The nanobody covers a helical surface of Csm2, a type III-A CRISPR-associated protein from Marinitoga. The patch has aromatic and aliphatic side chains in the middle and charged ones around its rim.

Target sequence: MSIDNVVNRIKNLKTFEDYDTEQMIKDAEIIAETAHKNGAKTNQIRKIHTHITKIYSAVSSRNLEDNIIPQDIKDEILFIKPLIAYNTVRNSNLSDLKRVLDPSIDKIKSIKSFEKFKKFYDSIVAYFKFYEENNKVNYKGGKR

Starting nanobody (VHH): EVQLVESGGGLVQAGGSLRLSCVASGITLKNSLNAWYRQPPGNERDWVATIKDGLAAYADSVKGRFTVSRDNAKNTLYLQMNSLEPEDTATYYCWDMKAKIWGQGTLVTVSS

This is the structural model for those sequences.
């Protein structure tokens, strides 16, 4: 339900930089809470984050004046999808994360859109750590 | 002299099948993550399927119709494509994560 709404919102973007920041942060929390409830682990989320951060470092080390993604960076962004897919087969707990990230990657059209995507994933990681450290009573819903 | 060479593309009618091959030389595909991507005319290259360690994953648009496999003895990656649709028309590329290289591509055209 909530993940479906996030996926639809992303699919309707022209480019990722058009994602409203306040809504993006709310959506990042929904995604992180869902992944945590599904049993995702910090190391799984971090593996994907490490790759995204590596791309971001490569972008930041260049003086990119025209908002155009260089071809080698475009290729590295394309490689995110098979990485997510492989990790989701190994752990179905990441399936909702993959549902969100795949259309997000399709919306990365420029340096600015990649930078906003990086902020989106950073927010997911931050909220995931919050839920992991702060087991809420209603998260356990512990009655089964 | 590291190469990936795709083959098996061609013209096929909707509902038909094709088997694509990707032969690697200068690198060993075993233990690497390999993938198929495709680039429809006028569009960007996009992921189709991935295989590593006997585990395969697929884009939603091809699930149930396409099967990726690897023959380590022949150092060859395959894509079996069944129930083809006109939307599957694209140049198909194989890719290796260790070497981070593409093949030259093979054109698949699906007519209605």
């Amino acid at each position: 339900m909530s993940i479906d709404n996030v996926v639809n919102r992303i699919k309707n973007l022209k480019t990722f930089e058009d994602y409203d920041t306040e809504q993006m942060i709310k959506d990042a929390e929904i995604i992180a809470e869902t992944a945590h409830k599904n049993g995702a682990k910090t190391n799984q989320i971090r593996k994907i984050h490490t790759h995204i951060t590596k791309i971001y470092s490569a972008v930041s080390s260049r003086n990119l004046e025209d908002n155009i993604i260089p071809q080698d960076i475009k290729d590295e962004i394309l490689f995110i999808k098979p990485l997510i897919a492989y990790n989701t087969v190994r752990n179905s707990n990441l399936s909702d994360l993959k549902r969100v990230l795949d259309p997000s990657i399709d919306k990365i059209k420029s340096i600015k859109s990649f930078e906003k995507f990086k902020k989106f994933y950073d927010s997911i990681v931050a909220y995931f750590k919050f839920y992991e450290e702060n087991n809420k009573v209603n998260y356990k819903g512990g009655k089964r | 002299e590291v190469q990936l060479v795709e083959s098996g593309g061609g013209l096929v009618q909707a509902g038909g099948s094709l088997r694509l091959s990707c032969v690697a030389s200068g690198i060993t595909l075993k233990n690497s993550l390999n993938a198929w991507y495709r680039q429809p005319p006028g569009n960007e290259r996009d992921w189709v399927a991935t295989i590593k360690d006997g585990l395969a994953a697929y884009a939603d648009s091809v699930k149930g119709r396409f099967t990726v496999s690897r023959d380590n003895a022949k150092n060859t990656l395959y894509l079996q494509m069944n129930s083809l649709e006109p939307e599957d028309t694209a140049t198909y590329y194989c890719w290796d994560m260790k070497a981070k290289i593409w093949g030259q591509g093979t054109l698949v055209t699906v007519s209605s």

All structures and changes in binding described here come from computation, and none has been measured. Residues are numbered sequentially along each chain, without an antibody numbering scheme.

In the starting model, the binder's framework residues Tyr37, Trp47 and Trp102 cover the target's Leu78, Phe79, Lys81, Pro82 and Ala85. CDR1 and CDR2 gather around the target's Tyr86, while CDR3 reaches its Phe79 and Glu76. Each candidate is built on the current lead, initially this starting design, and compared with it.

The first candidate combines T50Y and A57F, and its interface with the target is plausibly far less stable. In the current lead, these two small CDR2 residues rest on the target helix, Thr50 against Pro82 and Ala57 against Ala85. With aromatic rings at both positions, the binder has no reliable placement. Crowding is a reasonable inference, though this pair alone cannot show which ring is responsible.

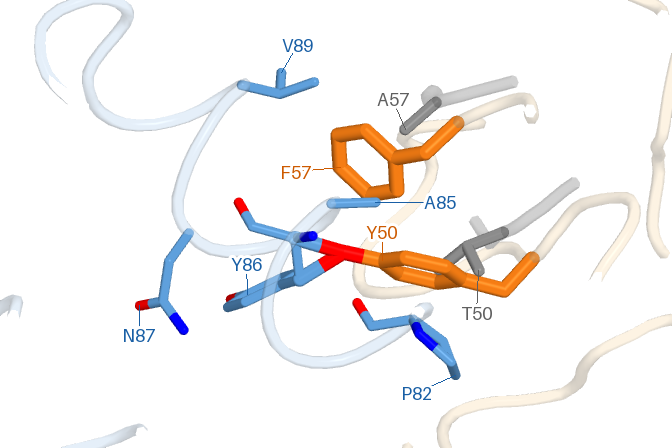
T50Y and A57F near the target's Pro82, Ala85 and Tyr86, with old side chains in gray, new ones in orange and target residues in blue. Throughout, dashed lines are the polar contacts of just the one model drawn; the description keeps to bonds found in a majority of the models.

L55S likely disfavors complex formation. The binder's Leu55, in CDR2, lies across the target's Tyr86, Val89 and Arg90, and the serine variant cannot be positioned with confidence. Serine is short and polar, so it probably leaves uncovered the nonpolar surface that leucine shields.

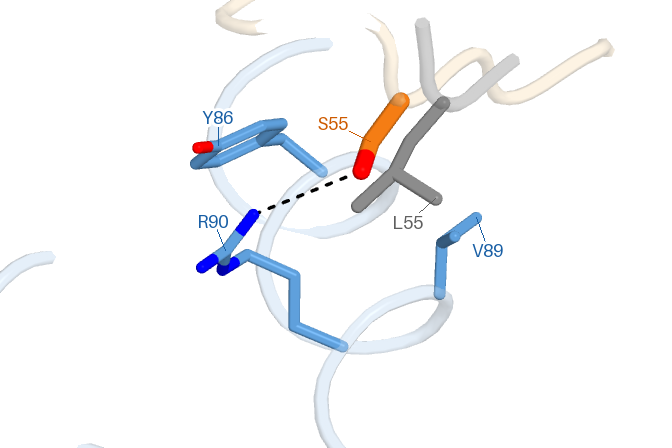
L55S beside the target's Tyr86, Val89 and Arg90.

Carrying T50K and Y58E, the modelled complex appears much less stable than the current lead. The binder's Thr50 touches the target's Pro82, whereas Tyr58, also in CDR2, has no lasting contact. No dependable binding geometry emerges for the pair. A long, charged lysine seems ill suited to a close fit against proline, but the glutamate may also contribute.

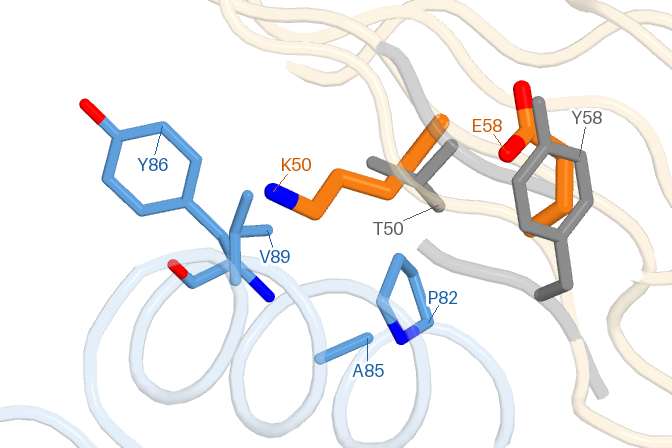
T50K and Y58E with the target's Pro82, Ala85, Tyr86 and Val89.

Within the binder, T50S leaves the predicted affinity about where it was. Serine keeps threonine's hydroxyl but lacks its methyl group, and it only grazes the target's Pro82. That contact seems to be worth little, so staying small may matter more here than filling the space. Thr50 is retained.

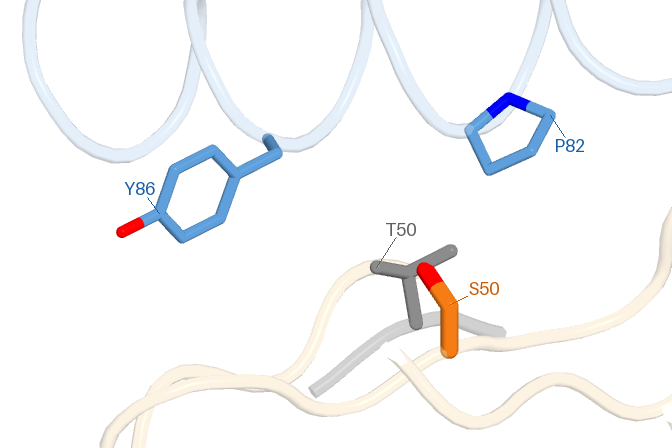
T50S next to the target's Pro82 and Tyr86.

Versus the current lead, the variant with T50Y alone is predicted to be by far the weaker binder. The fit of Thr50 against the target's Pro82 again gives way to an uncertain placement. Tyrosine is thus enough to cause a large loss without A57F. Taken with the serine and lysine candidates, this suggests that binder position 50 has little spare room.

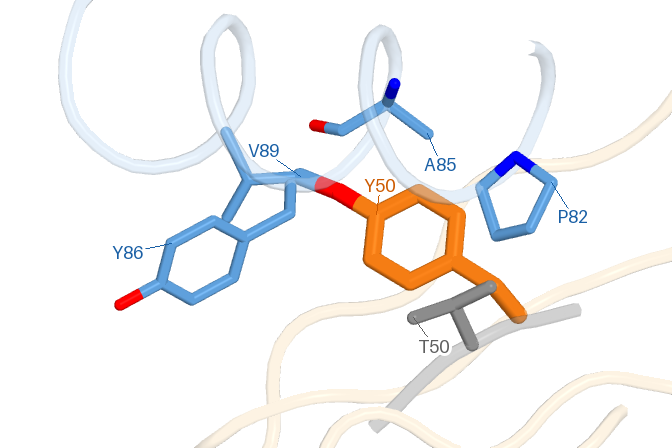
T50Y with the target's Pro82, Ala85, Tyr86 and Val89.

Computationally, the binder carrying K100H compares very unfavorably with the current lead. Its Lys100, in CDR3, forms a salt bridge with the target's Glu76, and the histidine variant settles into no trustworthy arrangement. Histidine is shorter and mostly uncharged at neutral pH, so it probably cannot maintain the ion pair.

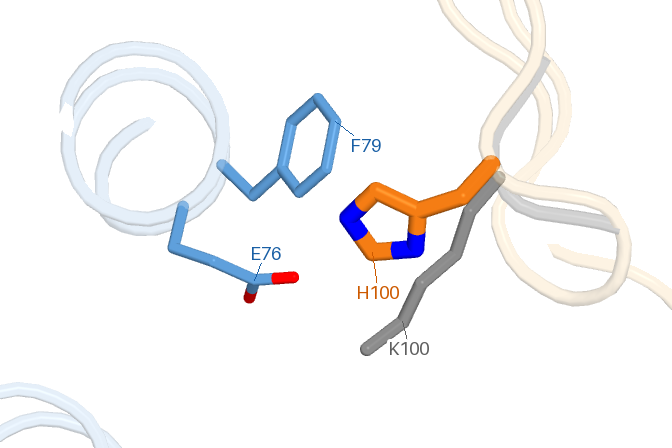
K100H, laid onto the earlier design's pose, near the target's Glu76 and Phe79.

The interface after L33F is plausibly more stable. In CDR1, Leu33 reaches only the target's Tyr86, while phenylalanine contacts Phe79 and Pro82 as well. The broad ring seems to span the gap between two target aromatics on successive stretches of the helix.

The surrounding contacts shift too. The binder's Asp60 gains a salt bridge to the target's Lys98, and its Trp102 meets Leu78. Three contacts drop out: binder Tyr37 with target Pro82, binder Trp95 with target Phe79, and the hydrogen bond from binder Asp53 to target Tyr86. The gain may therefore reflect some reseating of the whole binder. This candidate becomes the current lead.

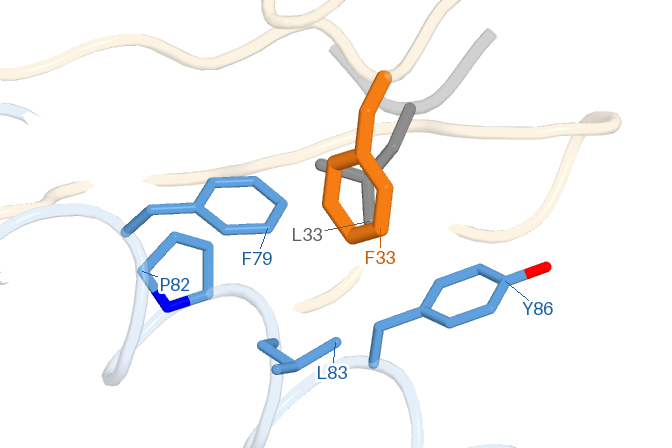
L33F among the target's Phe79, Pro82, Leu83 and Tyr86.

K52R likely leaves complex formation essentially unaffected. Lysine and arginine at this CDR2 position both lie against the target's Tyr86, as long, positively charged side chains often do with aromatic rings. A new contact between the binder's Trp95 and the target's Asp75 brings no evident advantage, and Lys52 stays.

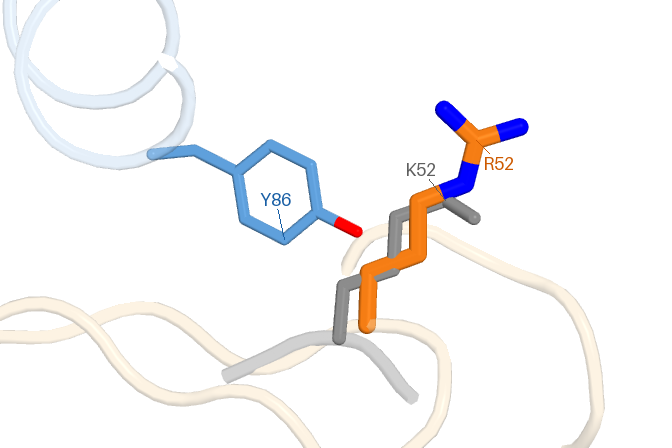
K52R against the target's Tyr86.

With M97Y, the modelled complex appears more stable than the current lead. In that lead, Met97 of CDR3 touches the target's Phe79. Tyrosine preserves this contact and extends to the target's His51, and the extra surface it covers may account for the gain. The mutation is carried forward.

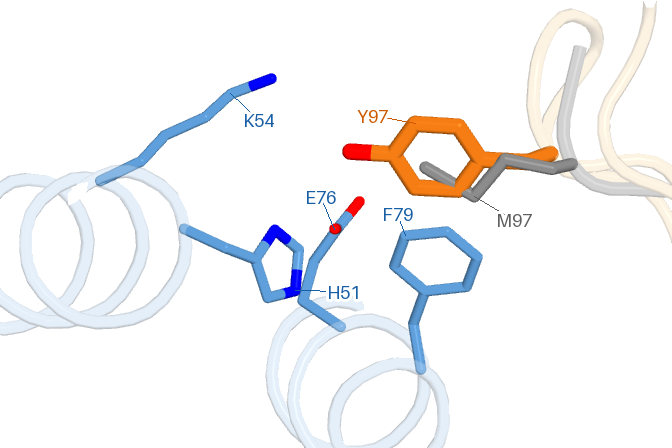
M97Y with the target's His51, Lys54, Glu76 and Phe79.

Together, L55I and Y97D increase the binder's predicted affinity. Ile55 meets the same target residues as leucine did: Tyr86, Val89 and Arg90. The binder's Asp97 stays against the target's Phe79, but gives up His51 and brings a negative charge close to Glu76, which would ordinarily be a penalty. These contacts do not explain the improvement, and neither mutation can be credited separately. Both enter the current lead.

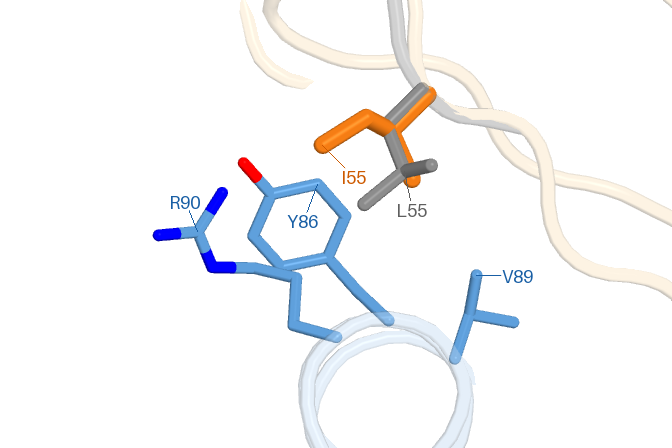
L55I, one of the two mutations, beside the target's Tyr86, Val89 and Arg90.

Against this lead, the D53Y variant is expected to be a much weaker binder. Asp53, in CDR2, only brushes the target's Tyr86 at this stage, and tyrosine does no more, so direct contacts leave the loss unexplained. One possibility is that aspartate supports the shape of the loop, as it often does in tight turns.

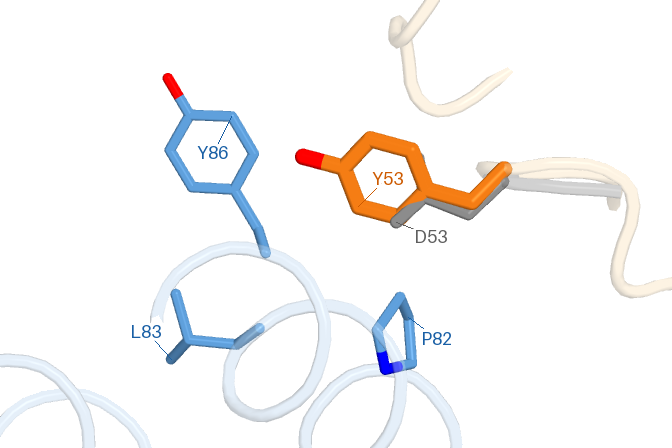
D53Y near the target's Pro82, Leu83 and Tyr86, with the old binder laid onto the new pose.

In the computed comparison, the binder carrying D53F and A57M fares far worse than the current lead. The slight contact of its Asp53 with the target's Tyr86 and the fit of its Ala57 against Ala85 are replaced by an unresolved binding mode. Phenylalanine may share tyrosine's difficulty at position 53, and methionine may crowd the helix, but their effects cannot be separated.

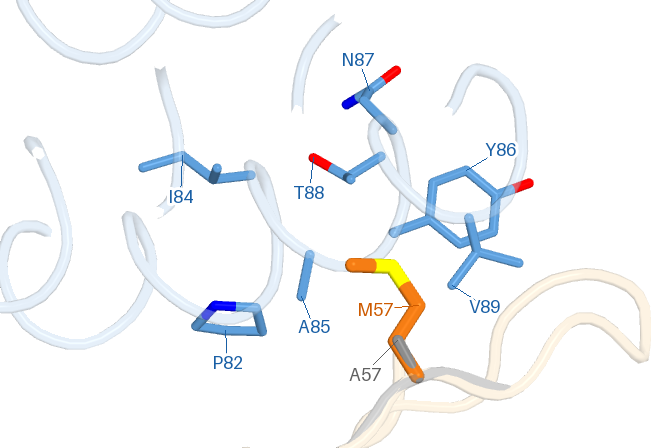
A57M, one of the two mutations, laid onto the earlier design's pose beside the target's Ala85, Tyr86 and Val89.

The interface after D97M, which restores the starting residue, is plausibly less stable. Methionine still touches the target's Phe79 and removes the like-charge pairing with Glu76. Elsewhere, however, the binder's Phe33 loses the target's Pro82 and Leu83, its Trp95 loses Asp75, and its Asp60 moves near the target's similarly charged Asp102.

With Ile55 held constant, aspartate is therefore favored over methionine, perhaps because of how the rest of the binder sits. Since tyrosine also outperforms methionine, neither size nor charge offers a simple rule for binder position 97. Asp97 remains.

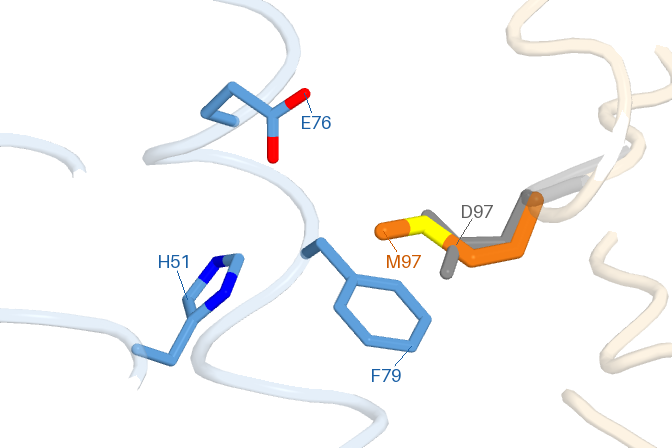
D97M with the target's His51, Glu76 and Phe79.

K100R likely disfavors complex formation. Arginine keeps the salt bridge to the target's Glu76, but lacks the additional close packing that lysine makes there in the current lead, and its charge comes near the target's Lys54. The binder's Asp97 also moves away from Glu76, evidently without compensating. Alongside the histidine result, this suggests that the site needs lysine's shape as well as its charge.

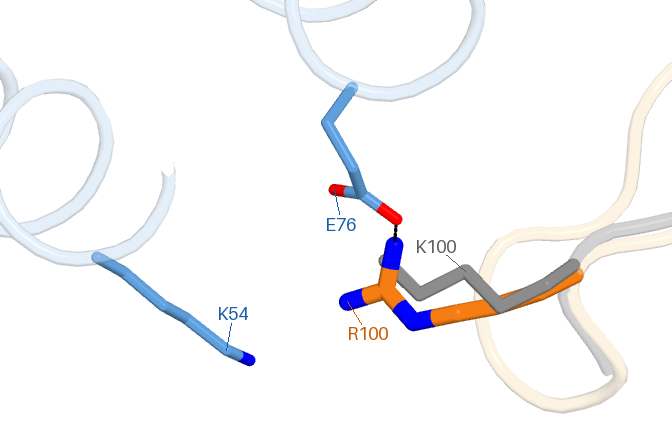
K100R with the target's Lys54 and Glu76.

Carrying S32D and K52V, the predicted complex appears less stable than the current lead. Binder position 32, in CDR1, has no persistent target contact as either serine or aspartate. Val52 still touches the target's Tyr86, while the binder's Trp95 loses its contact with Phe79. A short, branched valine may replace lysine less well than arginine does, although an indirect effect of Asp32 is also possible.

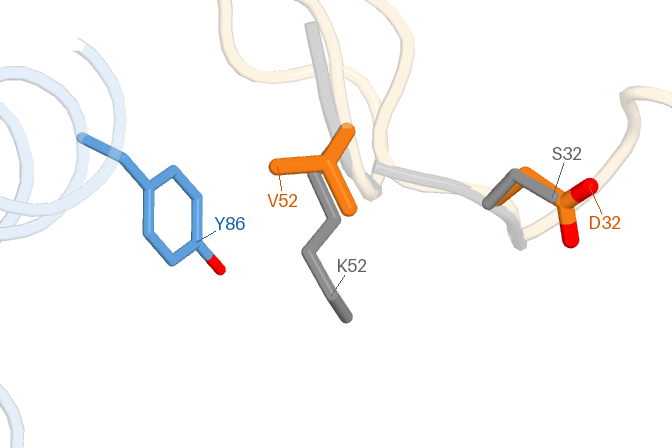
K52V and S32D with the target's Tyr86.

Within the binder, A57S decreases the predicted affinity. Serine sits against the target's Ala85 just as alanine does, and the binder's Asp53 even regains its hydrogen bond to the target's Tyr86. No lost contact accounts for the result. The cost may come from placing a hydroxyl against a nonpolar methyl group, where it has to shed water without gaining a good partner.

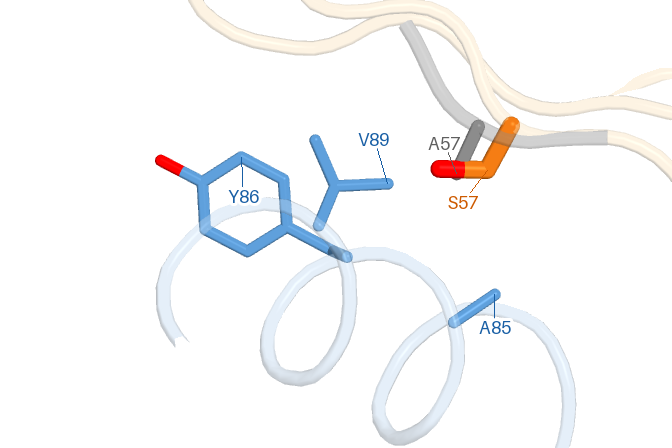
A57S near the target's Ala85, Tyr86 and Val89.

Versus the current lead, the I55R variant is predicted to bind far more weakly. Isoleucine covers the target's Tyr86, Val89 and Arg90, whereas the arginine variant finds no convincing orientation. The mutation probably both sacrifices hydrophobic packing and puts a positive charge beside the target's Arg90. As with serine, a polar side chain seems a poor match for this spot.

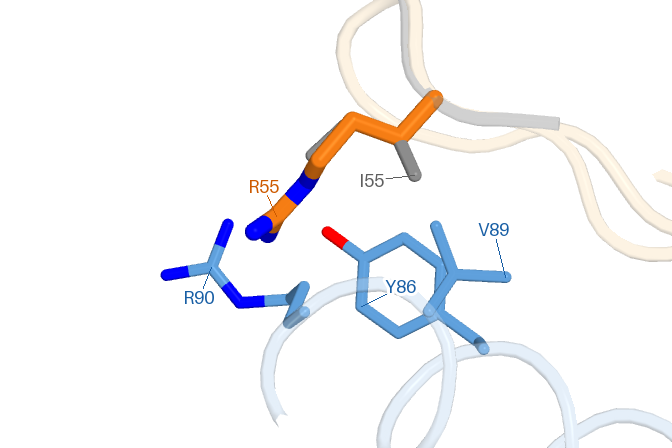
I55R, laid onto the earlier design's pose, beside the target's Tyr86, Val89 and Arg90.

The best design overall differs from the start by L33F, L55I and M97D, the last reached by way of tyrosine. It is predicted to bind far better than the starting nanobody, and its interface is modelled with confidence.

Final sequence: EVQLVESGGGLVQAGGSLRLSCVASGITLKNSFNAWYRQPPGNERDWVATIKDGIAAYADSVKGRFTVSRDNAKNTLYLQMNSLEPEDTATYYCWDDKAKIWGQGTLVTVSS

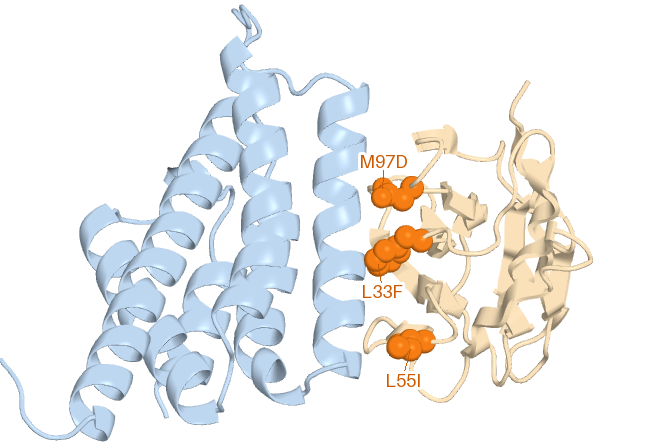
The whole final complex, with the target in pale blue, the binder in pale orange and the side chains that differ from the start as orange spheres.

The predictions favor a binder that covers the target's nonpolar helical face closely. Phenylalanine at binder position 33 spans the target's Phe79, Pro82, Leu83 and Tyr86, and isoleucine or leucine at 55 suits Tyr86, Val89 and Arg90. The binder's Tyr37, Trp47, Trp95 and Trp102 complete this cover in the model, though no candidate varies them. Where the binder approaches the helix closely, small residues are preferred: threonine or serine at 50 and alanine at 57. Either lysine or arginine serves at 52.

At the rim, the models favor lysine at binder position 100, paired with the target's Glu76. They also show untested salt bridges from the binder's Asp46 and Asp60 to the target's Lys81 and Lys98. Aspartate is preferred to the tested alternatives at 53, and to methionine at 97, for reasons the direct contacts leave open. The changes to avoid, on these predictions, are bulk at binder position 50, an aromatic ring at 53, polar or positive side chains at 55, serine at 57, and histidine or arginine at 100.